# Reading an antibody interface with a DUF6916 protein

The target is a DUF6916 domain-containing protein from Chloroflexota.

Target sequence: MLDKMTKDSFEPYVNQIFNLDLDGQGLVPLQLTSVVSHPAYSGYQRAAPEGATLRQEGFTLTFRGPTRPALPQRMYNLAHESIGKLDMIFLVPVGEDGHGRIYEAVFN

Starting antibody Fv, numbered sequentially along each chain: VH: EVQLVQSGAEVKKPGSSVKVSCKASGGNFRRFFISWVRQAPGQGLEWMGGYNILRDTLNYAQKFQGRVTITADESTSTAYMELSSLRSEDTAVYYCARSPVLEEVEEEDNPSPLDYWGQGTLVTVSS VL: DIQMTQSPSSLSASVGDRVTITCRASQSISRALNWYQQKPGKAPKLLIYDADWLYSGVPSRFSGSGSGTDFTLTISSLQPEDFATYYCQQDNNYPYTFGQGTKLEIK

This is the structural model for those sequences.
């Protein structure tokens, strides 16, 4: 599922809220602030099935969340009203500003 | 999906005690921070104390310290607040409310917005 | 204890008006400020937490701002169902404390 998503799967939903399910205890809102493409993970050239494209486009989702809680780096389950469930998203805290905490999810 | 249902209204005499129950359904009760908040007639909200069930930590507002006891029973998913040595100024609606306790977050970094509230319990203290 | 002072204590406004309610903490609480709405005979409802994060299901006409000691709740276009009392509350330090409330009357 997630390995077939692209930048275009998320770009329409920039500035919208993705809800992080905190182990059934409640939802932590994360605002998607940007979707930025980057060069594909280039180390995977030989395992492609016959006839399949070897090209992968990587992209990074950036989220802003509340200053509390400070979410630790781990896998989380997210959901969006239109996209649906996004399970096993690896979020990395990358900073904070006067408006909240910033997280990245990298898709290679 | 979390619901908090409180015990019914009580009429008490000065000098007695009251124990209000707060039964939770939905969510994981062990990971609740349960607060008790009261509201005297025509007055504002007053936080009495809170209980972090997972960490077994209690914090009482100084105004109620020595008179209030907050407990929880995980087997029944029920929190309790007992207020002793009642006076007429203790006449109020008593609410239980919860905040989620976040796994692996330090207690002081755990925000305590009260996102689910019980319906309230009126306690009337009169002669 | 951190004292929370709301202003005004009450106000009247018309449907469609923009309304602002302020809350001042007696010392810095960073962004640890929540807003609640309470209608007569009902329990409070969480509107906003962490100063400006809108709780799920709350209409987008509600917004919050501020940090440190000065905070604001804004209703951008007042609706008839917004008649209520509004409370700010800090959760930075025990004991948690509420403002005295702001009663909003709609005419």
């Amino acid at each position: 599922m997630l390995d077939k998503m692209t930048k275009d799967s998320f770009e329409p939903y920039v500035n919208q809220i993705f809800n992080l399910d905190l182990d059934g205890q409640g939802l932590v809102p994360l605002q998607l602030t940007s979707v930025v493409s980057h060069p594909a993970y280039s180390g995977y050239q030989r395992a492609a099935p016959e006839g399949a494209t070897l090209r992968q486009e990587g992209f990074t989702l950036t989220f802003r969340g509340p200053t509390r809680p400070a979410l630790p780096q781990r896998m989380y389950n997210l959901a969006h009203e239109s996209i649906g469930k996004l399970d096993m998203i690896f979020l990395v805290p990358v900073g904070e500003d006067g408006h909240g905490r910033i997280y990245e999810a990298v898709f290679n | 999906e979390v619901q908090l249902v409180q015990s019914g209204a009580e009429v008490k005499k000065p000098g007695s005690s009251v124990k209000v129950s707060c039964k939770a359904s939905g969510g994981n009760f062990r990971r609740f921070f349960i607060s008790w908040v009261r509201q005297a007639p025509g007055q504002g909200l007053e936080w009495m104390g809170g209980y972090n069930i997972l960490r077994d930590t209690l914090n009482y507002a100084q105004k109620f310290q020595g008179r209030v006891t907050i407990t929880a029973d995980e087997s029944t998913s029920t929190a309790y607040m007992e207020l002793s040595s009642l006076r007429s100024e203790d006449t109020a609606v008593y609410y239980c409310a919860r905040s989620p306790v976040l796994e692996e977050v330090e207690e002081e970094d755990n925000p305590s917005p009260l996102d689910y509230w019980g319906q309230g319990t009126l306690v009337t203290v009169s002669s | 204890d951190i004292q929370m002072t709301q202003s005004p204590s009450s106000l009247s406004a018309s449907v469609g008006d923009r309304v602002t309610i302020t809350c001042r903490a007696s010392q810095s609480i960073s962004r640890a400020l929540n807003w609640y709405q309470q209608k007569p005979g009902k329990a409070p409802k969480l509107l906003i937490y962490d100063a400006d994060w809108l709780y799920s299901g709350v209409p987008s006409r509600f917004s919050g701002s501020g940090s440190g000691t000065d905070f604001t709740l804004t209703i951008s276009s007042l609706q008839p169902e917004d008649f209520a009392t509004y409370y700010c509350q800090q959760d930075n330090n025990y004991p948690y404390t509420f403002g005295q409330g702001t009663k909003l009357e709609i005419k």

Every structure and binding outcome described here comes from computation, not from experiment.

## The VH loops near target Gln25 and Pro69

The first mutant is VH p.Gly27Ser + p.Leu102Val. Gly27, in CDR-H1, lies at the edge of target Gly24 and Gln25, while Leu102, in CDR-H3, rests against target Leu22 and Pro69. The pair is predicted to be neutral, so the starting design stays.

Ser27 hydrogen-bonds to target Gln25 and the Gly24 backbone, and Val102 keeps the leucine's partners. Elsewhere, VH Arg31 gains a salt bridge to target Asp23 and VH Arg98 a hydrogen bond to Gln25, while VL Arg31 loses its bond to the target Gly98 backbone. New polar contacts need not bring a net gain, perhaps because they replace bonds to water.

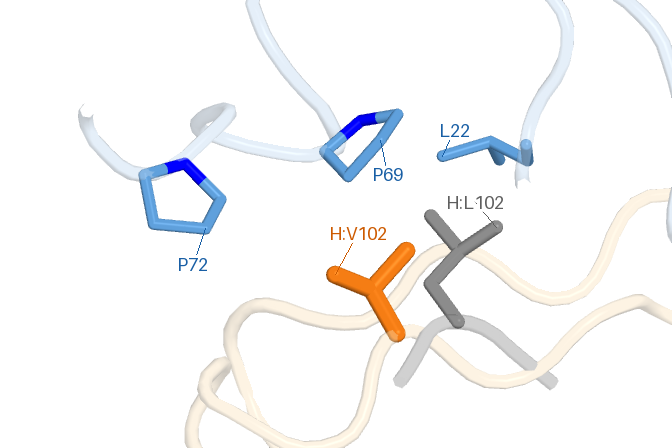
VH p.Leu102Val beside target Leu22, Pro69 and Pro72, with the old side chain gray, the new one orange and target residues blue. Here and below, any dashes link polar atoms that lie close in one sampled model; some don't hold up in repeat predictions, and the text doesn't count them.

VH p.Phe32Ile changes a CDR-H1 ring that only grazes target Gln25. Affinity is expected to stay about the same, and the replacement is not kept. Isoleucine makes equally faint contact, suggesting that the ring contributes little to the interface.

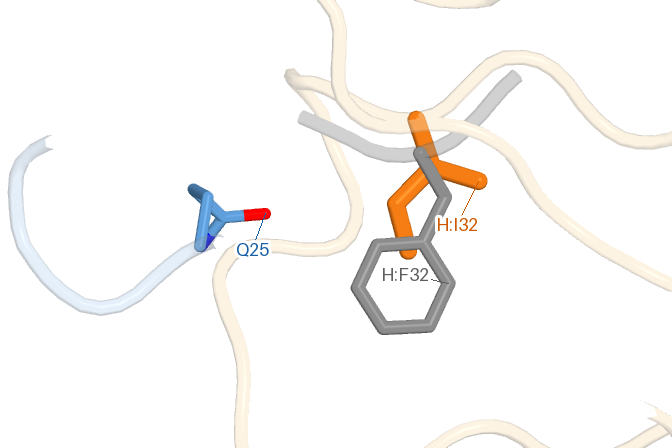
VH p.Phe32Ile near target Gln25.

VH p.Val105Ile + p.Pro111Glu alters CDR-H3, where Val105 brushes target Pro69 and Ala70, and Pro111 lies against target Arg68 and Pro69. The modelled interface neither improves nor deteriorates appreciably, and the pair is set aside.

Ile105 settles against target Ala70 and Pro72, and VH Arg31 pairs with target Asp23. Glu111 hardly reaches Arg68, despite their opposite charges. Packing gained at one position may offset packing lost at the other.

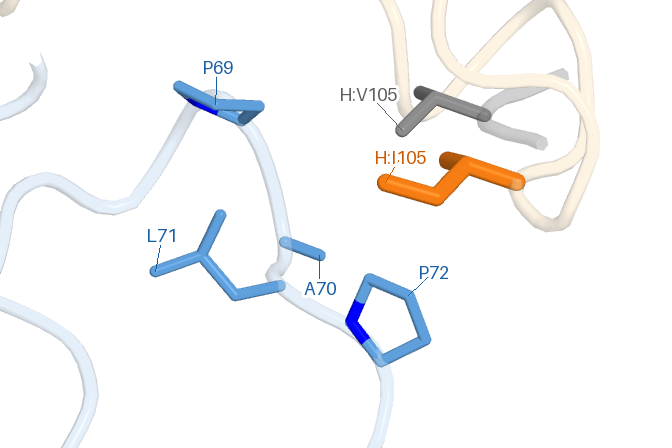
VH p.Val105Ile with target Pro69, Ala70, Leu71 and Pro72.

## CDR-L2 around target Pro66

In VL p.Asp50Leu, the original aspartate sits against target Pro66 and Thr67, hydrogen-bonding to the threonine's backbone and side chain. This replacement is predicted to be strongly deleterious and is dropped.

The mutant cannot be placed reliably on the target, so its contacts are unknown. Leucine is similar in size to aspartate, but its side chain cannot form hydrogen bonds, which suggests that the bonds to Thr67 anchor the antibody.

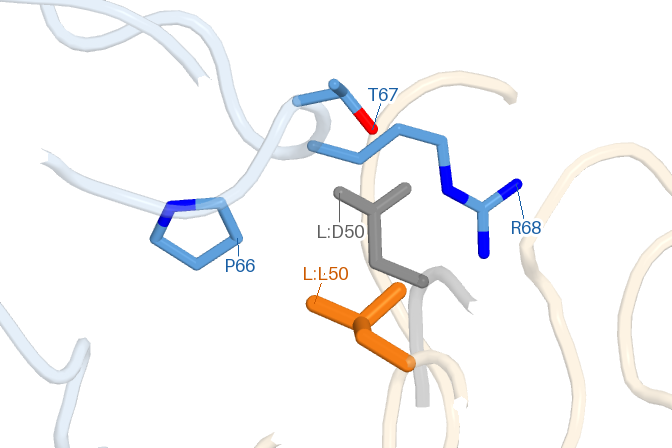
VL p.Asp50Leu beside target Pro66, Thr67 and Arg68.

Next comes VH p.Asn28Leu + VL p.Trp53Met. Asn28, in CDR-H1, skims target Gln25, whereas Trp53, in CDR-L2, spreads across target Pro29, Arg64, Gly65 and Pro66. The combination is expected to reduce affinity, and the starting design remains the best design so far.

Again, no dependable binding geometry emerges. A flexible methionine may cover this patch less well than a broad, rigid ring, although the VH replacement could also be responsible.

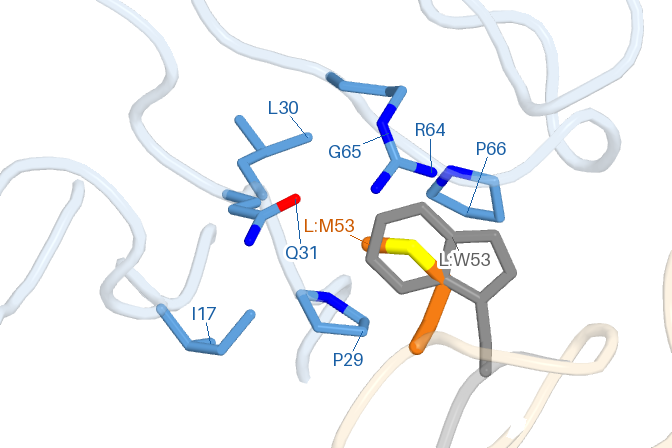
VL p.Trp53Met and the target patch that includes Pro29, Arg64, Gly65 and Pro66.

## Around target Arg68

VH p.Arg31Lys + p.Pro111Lys replaces the CDR-H1 arginine that leans on target Gln25 and the CDR-H3 proline that meets target Arg68 and Pro69. The modelled interface improves, making this the best design so far.

Both lysines make only marginal contact, Lys31 with Gln25 and Lys111 with Arg68, while VL Trp53 gains a hydrogen bond to the target His99 backbone. The local contacts do not explain the gain. A small shift in how the antibody sits is possible, but neither replacement can be credited alone.

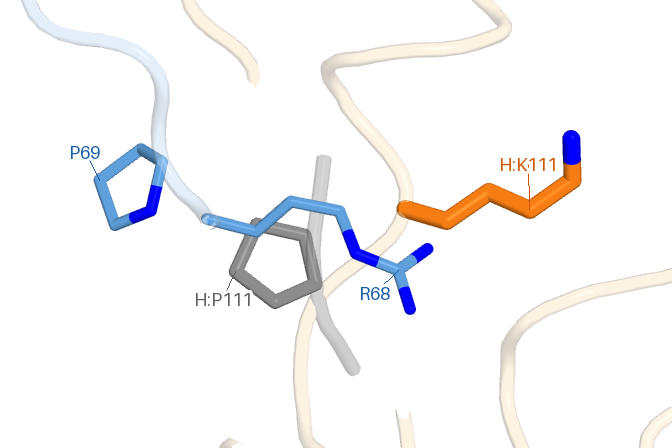
VH p.Pro111Lys next to target Arg68 and Pro69.

On that background, VH p.Val105Glu + p.Lys111Leu changes two lightly engaged residues: Val105 near target Ala70 and Pro72, and Lys111 near target Arg68. The mutant is predicted to be deleterious and is discarded.

Glu105 just reaches Ala70, and the Leu111 backbone hydrogen-bonds to Arg68. An unpaired charge beside nonpolar alanine and proline may be costly, though losing the lysine could matter too.

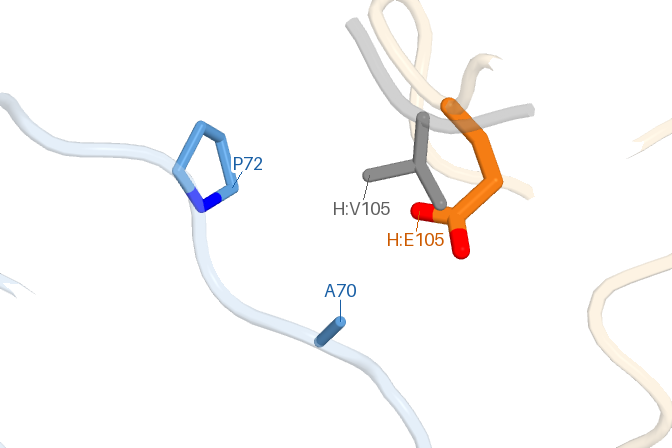
VH p.Val105Glu near target Ala70 and Pro72.

VH p.Lys31Arg + VL p.Tyr49Leu restores arginine where lysine grazes target Gln25, and replaces a framework tyrosine that covers target Pro29 and Pro66. Little change in affinity is expected, so the best design so far stands.

Leu49 retains only Pro66, VH Arg31 approaches the like-charged target Arg74, and VL Trp53 picks up target Leu30. A smaller hydrophobic residue seems tolerable at VL position 49, although opposing effects may cancel.

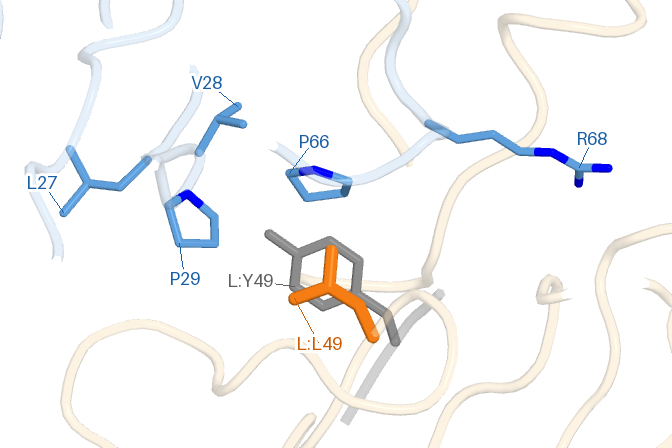
VL p.Tyr49Leu among target residues including Leu27, Pro29 and Pro66.

In VH p.Pro100Val + VL p.Asn92Leu, both original residues are peripheral: Pro100, in CDR-H3, brushes target Gln25, and Asn92, in CDR-L3, brushes target Arg68. The pair is expected to enhance affinity, and both replacements are carried forward.

Val100 now nestles against target Leu22 and Gln25, while Leu92 stays at the fringe of Arg68. Contact between the branched valine and a nonpolar leucine is a plausible reason, but no mutant separates the two replacements.

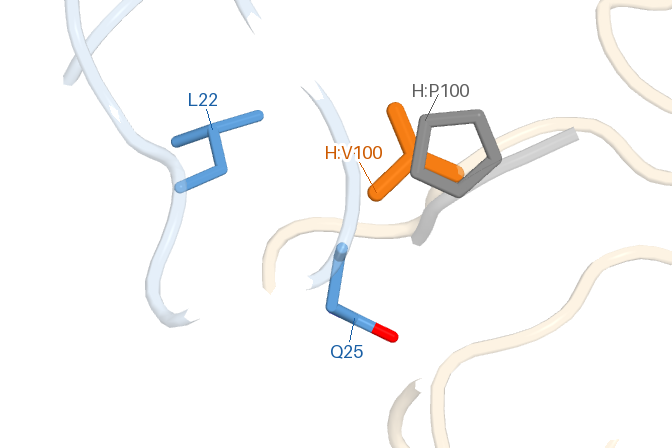
VH p.Pro100Val with target Leu22 and Gln25.

## The target loops bearing Thr67 and His99

VL p.Arg31Gln + p.Asp50Leu changes CDR-L1 and CDR-L2 together. Arg31 lies against target His99 and hydrogen-bonds to the backbone of Gly98 and His99, while Asp50 contacts target Pro66 and bonds to Thr67. The modelled interface deteriorates sharply, and the mutant is rejected.

No trustworthy arrangement of the complex is obtained. Since p.Asp50Leu alone carries a large predicted penalty, losing the Thr67 bonds could suffice, and the effect of Gln31 remains unknown.

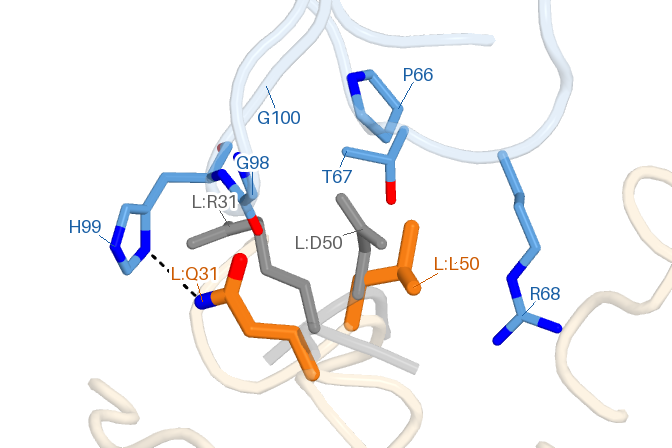
VL p.Arg31Gln + p.Asp50Leu beside target Pro66 to Arg68 and Gly98 to Gly100.

VH p.Ser112Thr adds a methyl group to a CDR-H3 serine that scarcely reaches target Pro69. It is predicted to be beneficial and joins the best design so far.

Thr112 fits against Pro69, and VH Asp109 now meets target Ala70, with a hydrogen bond between their backbones. This single replacement earns the credit, probably because the branched side chain fills space by the proline ring and steadies the neighbouring stretch of CDR-H3.

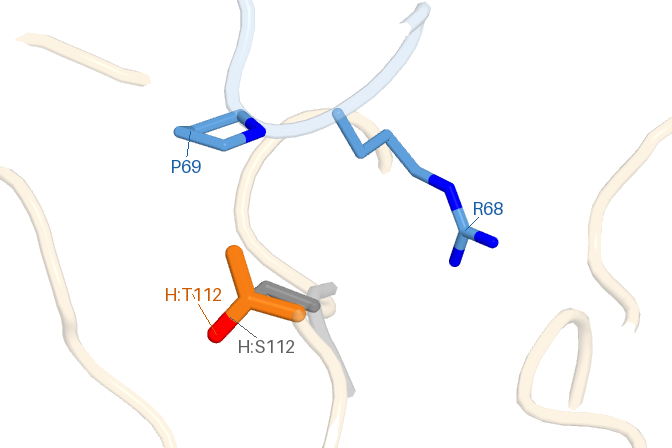
VH p.Ser112Thr near target Arg68 and Pro69.

VH p.Glu104Gly + VL p.Ala51Leu follows. Glu104, in CDR-H3, rests on target Pro72 and forms a salt bridge with target Arg74; Ala51, in CDR-L2, has no persistent target contact. The modelled interface improves, and both replacements are kept.

Neither new residue consistently touches the target, so direct contacts do not explain the result. Glycine might relax CDR-H3, or leucine might support CDR-L2. In this combination, the salt bridge appears dispensable.

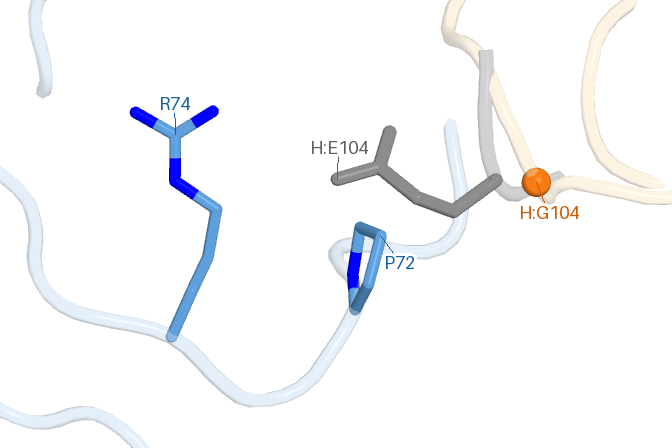
VH p.Glu104Gly with target Pro72 and Arg74.

VL p.Tyr49Thr + p.Asp91Glu replaces the tyrosine over target Pro29 and Pro66, and a CDR-L3 aspartate that holds target Arg68 through a salt bridge and a hydrogen bond from its own backbone. The pair is expected to reduce affinity and is not retained.

Thr49 loses steady contact and Glu91 only grazes Arg68, although VL Trp53 gains contact with target Gln31. Threonine may be too short to reach the prolines, and glutamate too long to position the same charge properly. Either could account for the decline.

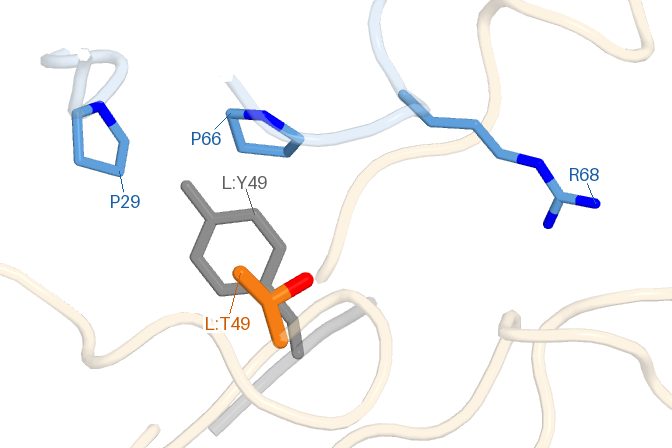
VL p.Tyr49Thr near target Pro29, Pro66 and Arg68.

In VH p.Asp109Val + VL p.Arg31Ser, the original CDR-H3 aspartate contacts target Ala70, bonds to it backbone to backbone, and forms a salt bridge with target Arg101. VL Arg31 engages target Gly98 and His99. The mutant is predicted to be severely deleterious and is dropped.

Val109 preserves the Ala70 contacts but loses the salt bridge. Ser31 hydrogen-bonds to target Thr67 and no longer holds Gly98 or His99. Both replacements release the target segment from Gly98 to Arg101, which probably explains the loss, though their shares cannot be separated.

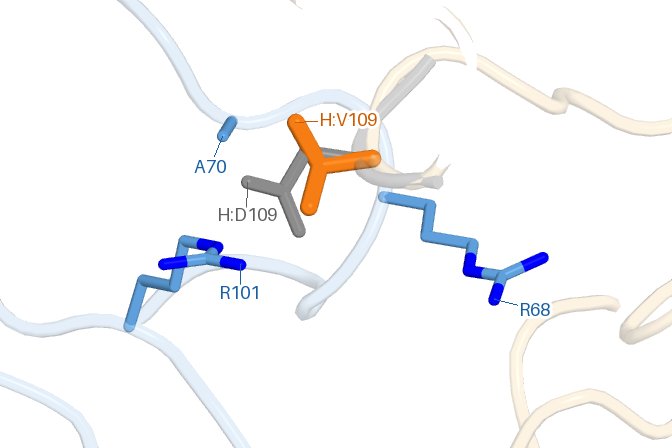
VH p.Asp109Val with target Arg68, Ala70 and Arg101.

## The whole interface

The best design overall carries VH p.Arg31Lys + p.Pro100Val + p.Glu104Gly + p.Pro111Lys + p.Ser112Thr and VL p.Ala51Leu + p.Asn92Leu. Its interface is modelled with confidence and is predicted to be far better than the starting one.

Final sequence: VH: EVQLVQSGAEVKKPGSSVKVSCKASGGNFRKFFISWVRQAPGQGLEWMGGYNILRDTLNYAQKFQGRVTITADESTSTAYMELSSLRSEDTAVYYCARSVVLEGVEEEDNKTPLDYWGQGTLVTVSS VL: DIQMTQSPSSLSASVGDRVTITCRASQSISRALNWYQQKPGKAPKLLIYDLDWLYSGVPSRFSGSGSGTDFTLTISSLQPEDFATYYCQQDLNYPYTFGQGTKLEIK

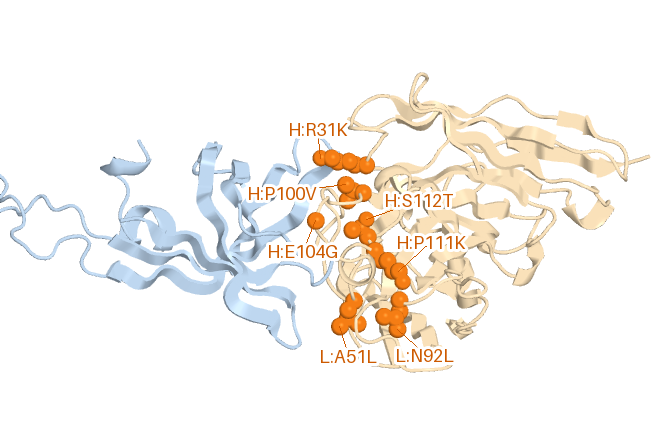
The final complex, with the target pale blue, the antibody pale orange and side chains that differ from the start as orange spheres.

In VL, the predictions favor precisely placed polar groups. The clearest case is Asp50 at target Thr67; paired replacements also point to Arg31 at target Gly98 and His99, and Asp91 at target Arg68. The target patch around Pro29 and Pro66 appears to suit the broad ring of VL Trp53, with tyrosine or possibly leucine at VL position 49.

In VH, they favor modestly sized side chains against the target's nonpolar surface: Val100 at Leu22, leucine or valine at position 102 against Leu22 and Pro69, valine or isoleucine at position 105 by Pro72, and Thr112 at Pro69. VH Asp109 supplies an acidic partner for target Arg101.

The predictions argue most directly against leucine at VL position 50. They also disfavor giving up VH Asp109 and VL Arg31 together and, less certainly, putting methionine at VL position 53, threonine at VL position 49, or glutamate at VL position 91 or VH position 105.